Side-chain swaps in a nanobody designed against the toxin RelG

Target, RelG: MSYTVHILPRAQRQLAKLPAEVYPRVREALRALAEEPRPVGCRKLVGREGWRLRVGQYRVIYEIDDEQRLVTILDIGHRREVYRNSL

Starting binder, a nanobody: QVQLVESGGGLVQTGDSLRLSCAASGRTSSLNVMGWFRQAPGKERELVAAIIRSSGATYYADFAKGRFTISRDNAKNMLYLRMSSLKPEDTAVYYCAADSEVPLDYRASDFAYWGQGTQVTVSS

Modelled complex:
């Protein structure tokens, strides 16, 4: 794999709580970041470090470290909940 | 400290069905994922299926899709694998595994807790 995907504790809890019908699509989106950290549908966040990826009604907030080839997953949630945390 | 004990393995014929069970005991409330792995002689352990305990979300290896069903009973701390349309290439030791974190790639190295294994042998 080209990048290592590291999932922070908060995002781990969110991943475990995803509805069963949503989980497969989010999982594949996270796995795909290892091969292409800036896929179609990602956007750089305004006013802070990091990136946002849309997966249906869910959003993934993550950071990219190209030198270490590391993707860090910070937050996974429904679009309304993600924005509530001051994104 | 989690203990996993498999049961239900045995000798069956091609086309048969079999249900494996795994009883979990100890500090099971910290477990977020459980799964089944299998190991044929001379091969590495490979994922069969996994389930997230809270949501019931599942993941299946390609060879298991359509033939195997993973399920759990959180109240009884049980994990199940119903295998149908069994083939000789399904012959392996089947292991119950669990972890406190949901992994991304479901590699054997991502699971902290393991059972002793139960042999499944499928004759032609």
């Amino acid at each position: 794999m080209s990048y290592t995907v590291h999932i922070l504790p908060r995002a781990q809890r969110q991943l475990a709580k995803l509805p069963a019908e949503v989980y497969p699509r989010v999982r594949e989106a996270l796995r795909a970041l290892a091969e292409e950290p800036r896929p179609v549908g990602c956007r750089k966040l305004v006013g802070r470090e990091g990136w946002r990826l849309r997966v249906g009604q869910y959003r993934v907030i993550y950071e990219i470290d190209d030198e270490q080839r590391l993707v860090t997953i910070l937050d996974i949630g429904h679009r309304r909940e993600v924005y509530r945390n001051s994104l | 400290q989690v203990q996993l004990v498999e049961s239900g393995g045995g000798l069956v014929q091609t086309g048969d069905s079999l249900r494996l069970s795994c009883a979990a005991s100890g500090r099971t409330s910290s477990l977020n994922v459980m799964g089944w792995f299998r190991q044929a002689p001379g091969k590495e352990r490979e994922l069969v299926a996994a389930i997230i305990r809270s949501s019931g979300a599942t993941y299946y290896a390609d060879f298991a899709k359509g033939r195997f069903t993973i399920s759990r009973d959180n109240a009884k701390n049980m994990l199940y694998l119903r295998m149908s349309s069994l083939k000789p290439e399904d012959t392996a030791v089947y292991y119950c595994a669990a972890d406190s974190e949901v992994p991304l790639d479901y590699r054997a190295s991502d699971f902290a807790y393991w059972g002793q294994g139960t042999q499944v042998t499928v004759s032609s």

The site on RelG comprised helical residues Q12, L15, A16, Y23, R27, L30 and R31, strand residues V5 and I7, and loop residues L18 and A20. The binder met it mainly with its CDR2 and CDR3 loops. Residues are numbered sequentially along each chain, without an antibody numbering scheme. All structures and outcomes here were computed, and none was measured. Each trial was made on, and compared with, the best design so far, called the baseline.

The first trial was E101L in CDR3, where the binder's glutamate grazed target Q12. One would expect this variant to bind far more weakly than the baseline. It had no reliable modelled pose, so its contacts could not be read, but the position may need a polar tip.

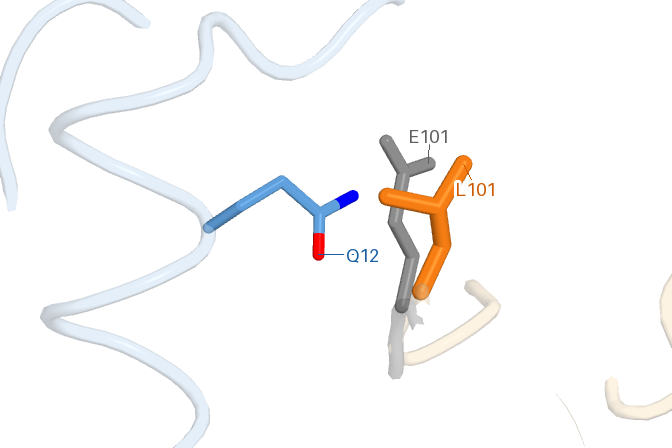
E101L laid onto the earlier pose near target Q12, with the old side chain gray, the new one orange and target residues blue. Only one of the repeated predictions is pictured each time, with dashes for its possible hydrogen bonds; the description keeps to bonds found in a majority of the models.

Next came S54I in CDR2, where serine hydrogen-bonded to the backbone of target A16. Predicted affinity came out ahead, and the swap joined the baseline. Isoleucine only brushed target A16 and K17, while binder L104 gained contact with target I7. Slightly different seating may have outweighed the lost bond.

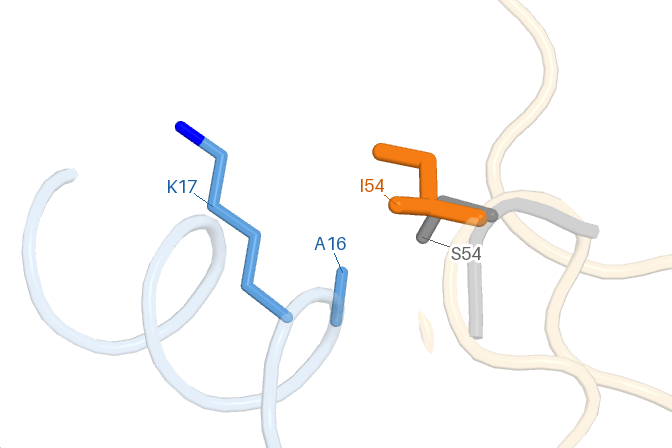
S54I with target A16 and K17.

L104I changed a CDR3 leucine that lay against target V5, I7, L30 and R31 and made a backbone hydrogen bond to R27. It did not appreciably alter predicted binding and was set aside. Isoleucine kept that bond and traded packing on I7 for R27, while binder Y59 gained a hydrogen bond to R27. This largely hydrophobic patch seemed to accept either isomer.

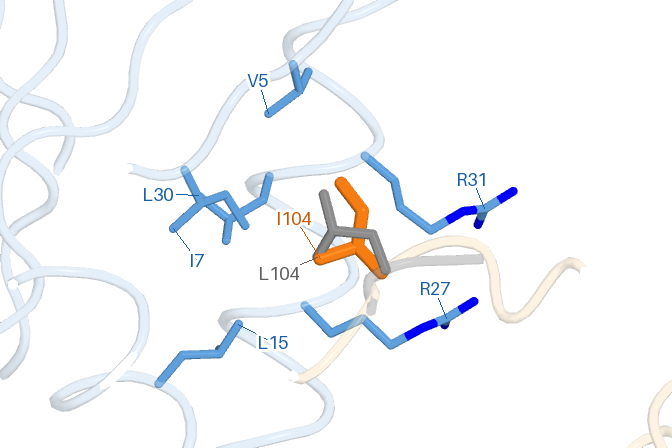
L104I with target V5, I7, L15, R27, L30 and R31.

The following trial paired E101L with L104I, replacing the glutamate resting on target Q12 and the leucine on the hydrophobic patch. The modelled interface bound far worse, and no dependable pose emerged. The single swaps pointed to L101 as the likely cause.

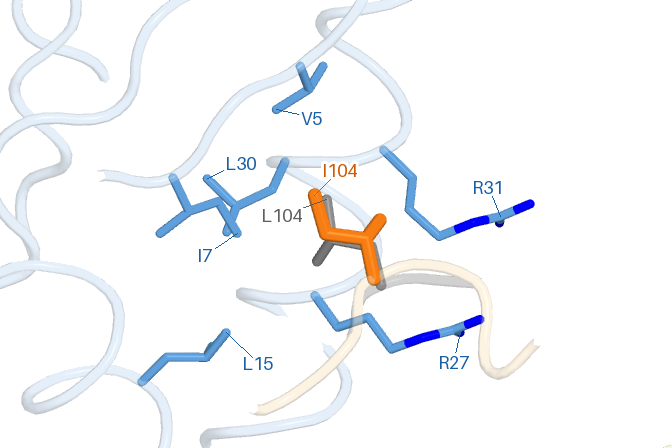
L104I from the double variant, laid onto the earlier pose among target V5, I7, L15, R27, L30 and R31.

P103V replaced a CDR3 proline that only skimmed target Y23. It appeared to leave the binder far worse at binding in the model. Valine skimmed Y23 too, and binder L104 added packing on R27, so contacts did not explain the loss. Proline restricts the backbone and may have held the loop in shape.

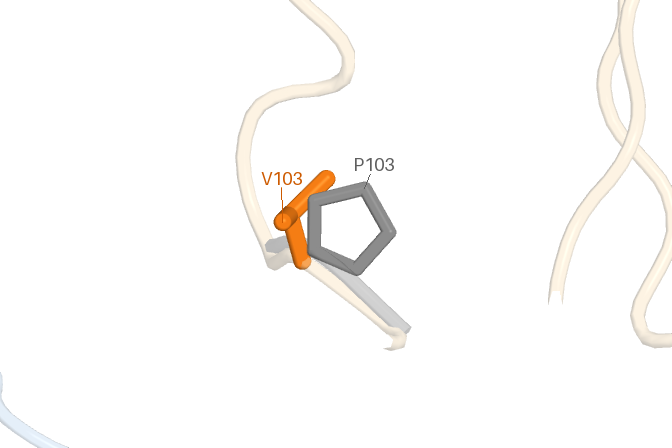
P103V, with no target residue close enough to draw.

V102I changed a CDR3 valine that sat against target L15, A16 and Y23, its backbone hydrogen-bonded to Q12. The variant was expected to bind more tightly and became the baseline. Isoleucine kept the same partners, and its extra carbon probably filled the nonpolar space better.

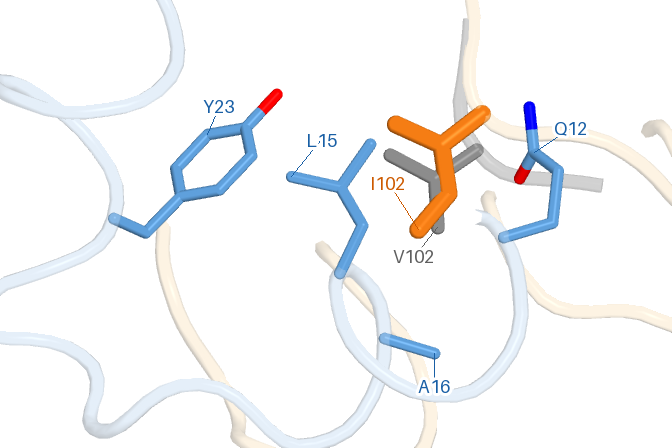
V102I with target Q12, L15, A16 and Y23.

D105N removed the charge from a CDR3 aspartate that formed a salt bridge with target R31. Computed affinity came out about even, and the baseline stood. Asparagine hydrogen-bonded to R31 instead, suggesting that a neutral polar partner was enough.

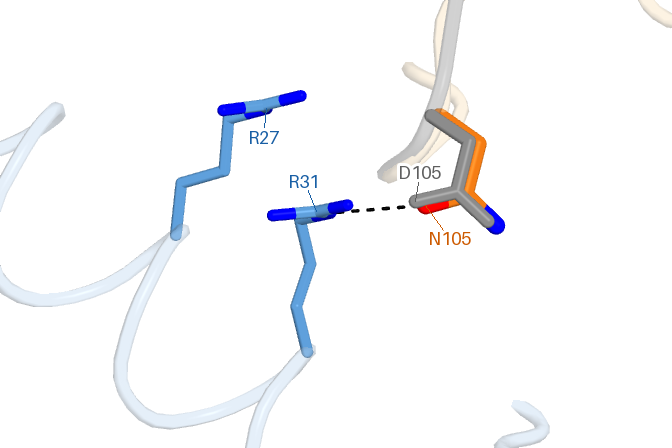
D105N with target R27 and R31.

Y106D replaced a CDR3 tyrosine that hydrogen-bonded to target Y23 and leaned on R27. The swap reduced predicted binding and was dropped. Aspartate formed a salt bridge with R27, and binder L104 gained a backbone hydrogen bond to R31, but D105 lost its bridge to R31. The new charge pair apparently could not replace the ring and its bond to Y23.

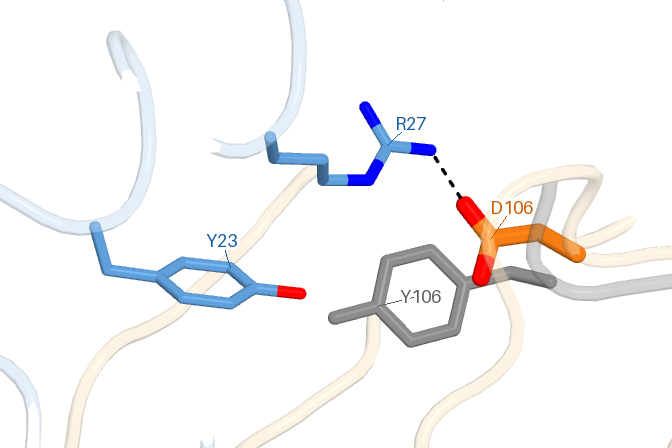
Y106D with target Y23 and R27.

N32T altered a CDR1 asparagine in marginal contact with target A16. The modelled interface bound much as before, so the swap was not kept. Threonine was just as peripheral, which probably left little to gain or lose.

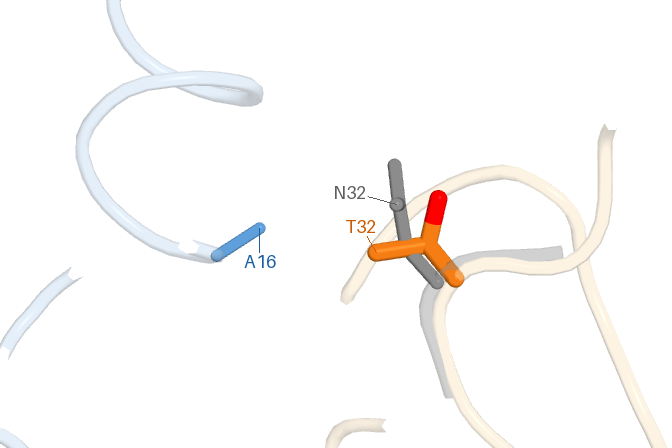
N32T with target A16.

The next trial combined E101K with L104I. The glutamate had packed on target Q12, and the leucine on V5, I7, L30 and R31, with its backbone bond to R27. In the model, the pair appeared to make the binder better at binding, and both swaps were carried forward. The new residues kept those contacts, while binder D105 lost its salt bridge and Y106 its packing on R27, so contacts did not account for the gain. Lysine, which has a polar tip that leucine lacks, may have contributed, since L104I had been neutral on an earlier baseline. It was never tested alone, however.

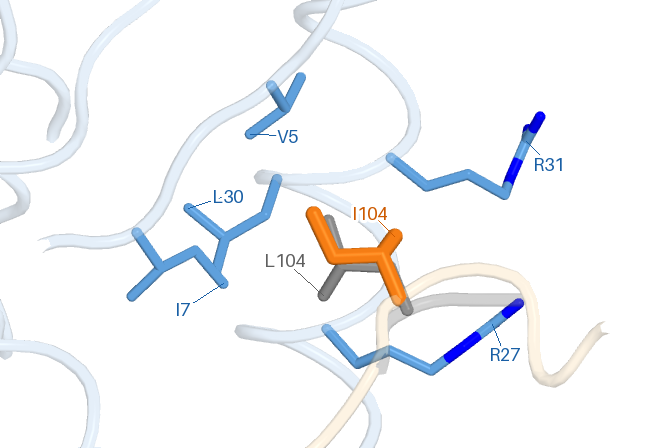
L104I, made together with E101K, among target V5, I7, R27, L30 and R31.

T58V changed a CDR2 threonine that lightly touched target Y23. One would expect the variant to bind about as tightly as the baseline, which was retained. The similarly shaped valine made the same slight contact, so the hydroxyl seemed dispensable.

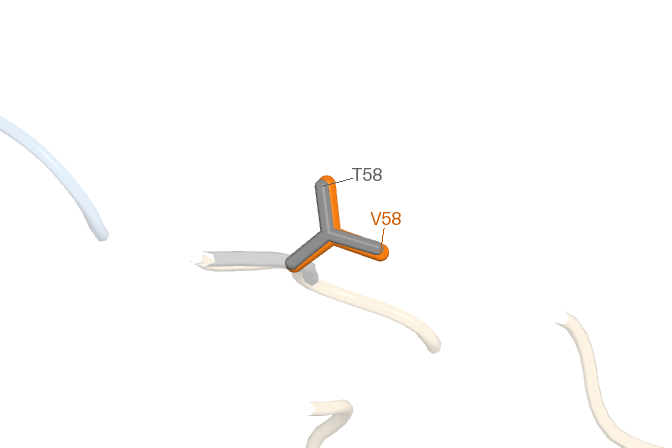
T58V, with no target residue near enough to draw.

I102V restored the original valine where isoleucine now packed on target L15 and A16, with its backbone bonded to Q12. Predicted affinity fell behind, and isoleucine stayed. Valine kept those contacts and reached Y23, binder D105 regained its salt bridge, and I104 and Y106 packed on R27, although I104 left I7. Snug nonpolar filling apparently mattered more than the added contacts.

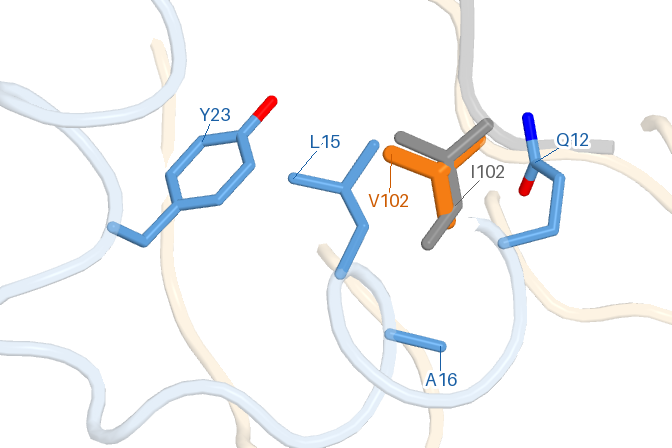
I102V with target Q12, L15, A16 and Y23.

I52V shortened a CDR2 isoleucine lying against target A16 and Y23. This reduced computed binding and was not adopted. Valine had the same neighbours but presumably filled the space less well, and binder I104 again exchanged I7 for R27.

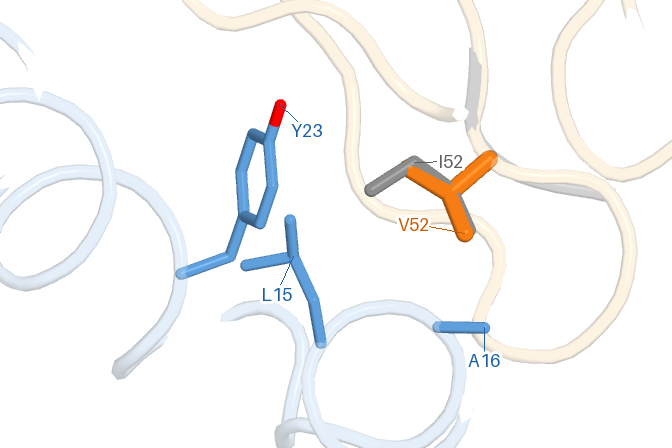
I52V with target L15, A16 and Y23.

P103V was then tried on the current baseline, where the proline still grazed target Y23. The interface was predicted to bind far worse. Valine kept the faint contact and binder Y106 gained packing on R27, again suggesting that the cost lay in loop shape.

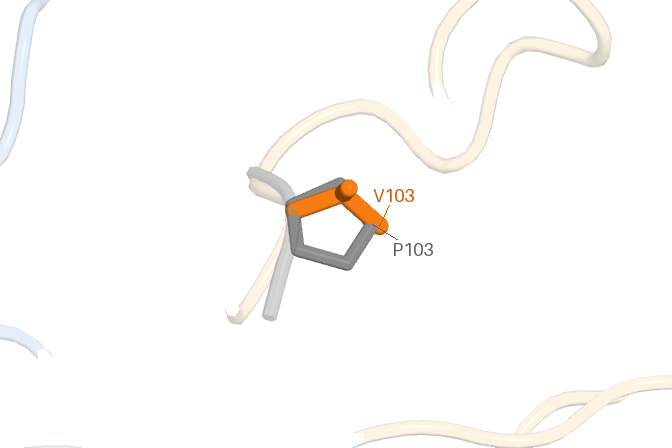
P103V on this baseline, with no target residue close enough to draw.

N32V and Y106I were made together, replacing the asparagine that brushed target A16 and the tyrosine bonded to target Y23. The pair appeared to leave the binder far worse at binding in the model. V32 still brushed A16, while I106 packed on R27 without the bond to Y23. Binder D105 regained its salt bridge, and I104 lost V5. Earlier swaps at these positions made the loss of tyrosine the likelier cause, though neither change was isolated.

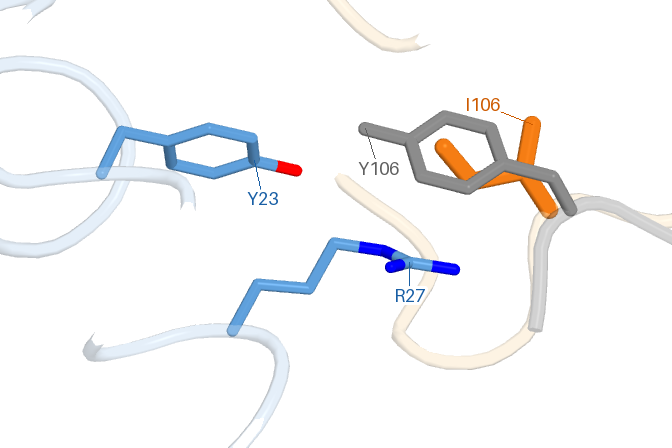
Y106I, made together with N32V, beside target Y23 and R27.

P103E put a charge in place of the proline at the edge of target Y23. This variant was expected to bind far more weakly, and the proline stayed. Glutamate grazed Q12 and Y23, binder I104 and Y106 gained packing on R27, and D105 bridged to R31. That charged and nonpolar replacements both fared badly supported a backbone role for proline.

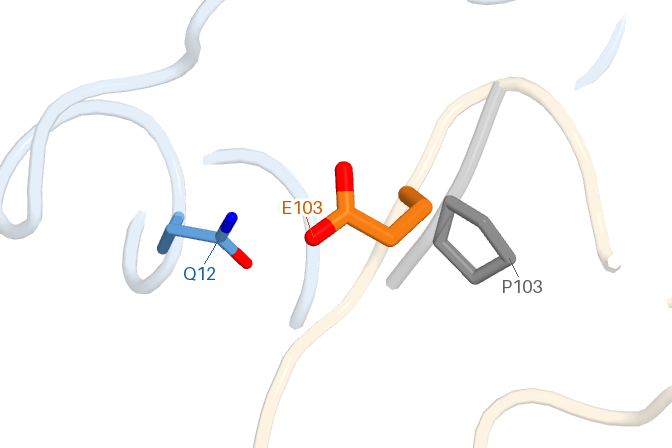
P103E with target Q12.

The best design carried S54I, E101K, V102I and L104I. It had a confidently modelled interface and was predicted to bind far better than the starting nanobody.

Final binder: QVQLVESGGGLVQTGDSLRLSCAASGRTSSLNVMGWFRQAPGKERELVAAIIRISGATYYADFAKGRFTISRDNAKNMLYLRMSSLKPEDTAVYYCAADSKIPIDYRASDFAYWGQGTQVTVSS

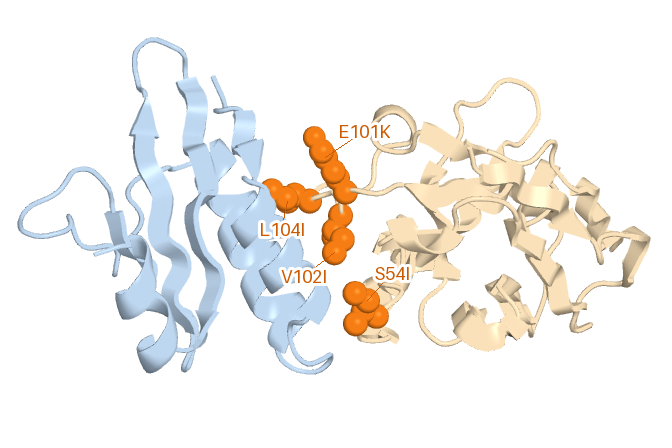
The final complex, with the target pale blue, the binder pale orange and the side chains that differ from the start as orange spheres.

Against RelG, the predictions favor well-fitted hydrophobic side chains. Isoleucine was preferred over valine at binder position 52, against target A16 and Y23, and at 102, against L15 and A16. Either leucine or isoleucine suited 104, covering V5, I7, L30 and R31. Backbone hydrogen bonds from 102 to Q12 and from 104 to R27 accompanied this packing, as did binder A57 on target A20 and Y23 and binder Y59 on R27, although 57 and 59 were never varied.

The predictions also favor tyrosine at binder position 106 to bond with target Y23, proline at 103, isoleucine over serine at 54, and a long, polar-tipped residue at 101 beside target Q12, with lysine in the best design. Conservative swaps at 32, 58 and 105 made little difference. They argue against leucine at 101, replacing P103 or Y106, shrinking the isoleucines at 52 and 102, and counting on salt bridges to the target's arginines to make up for a poorer fit.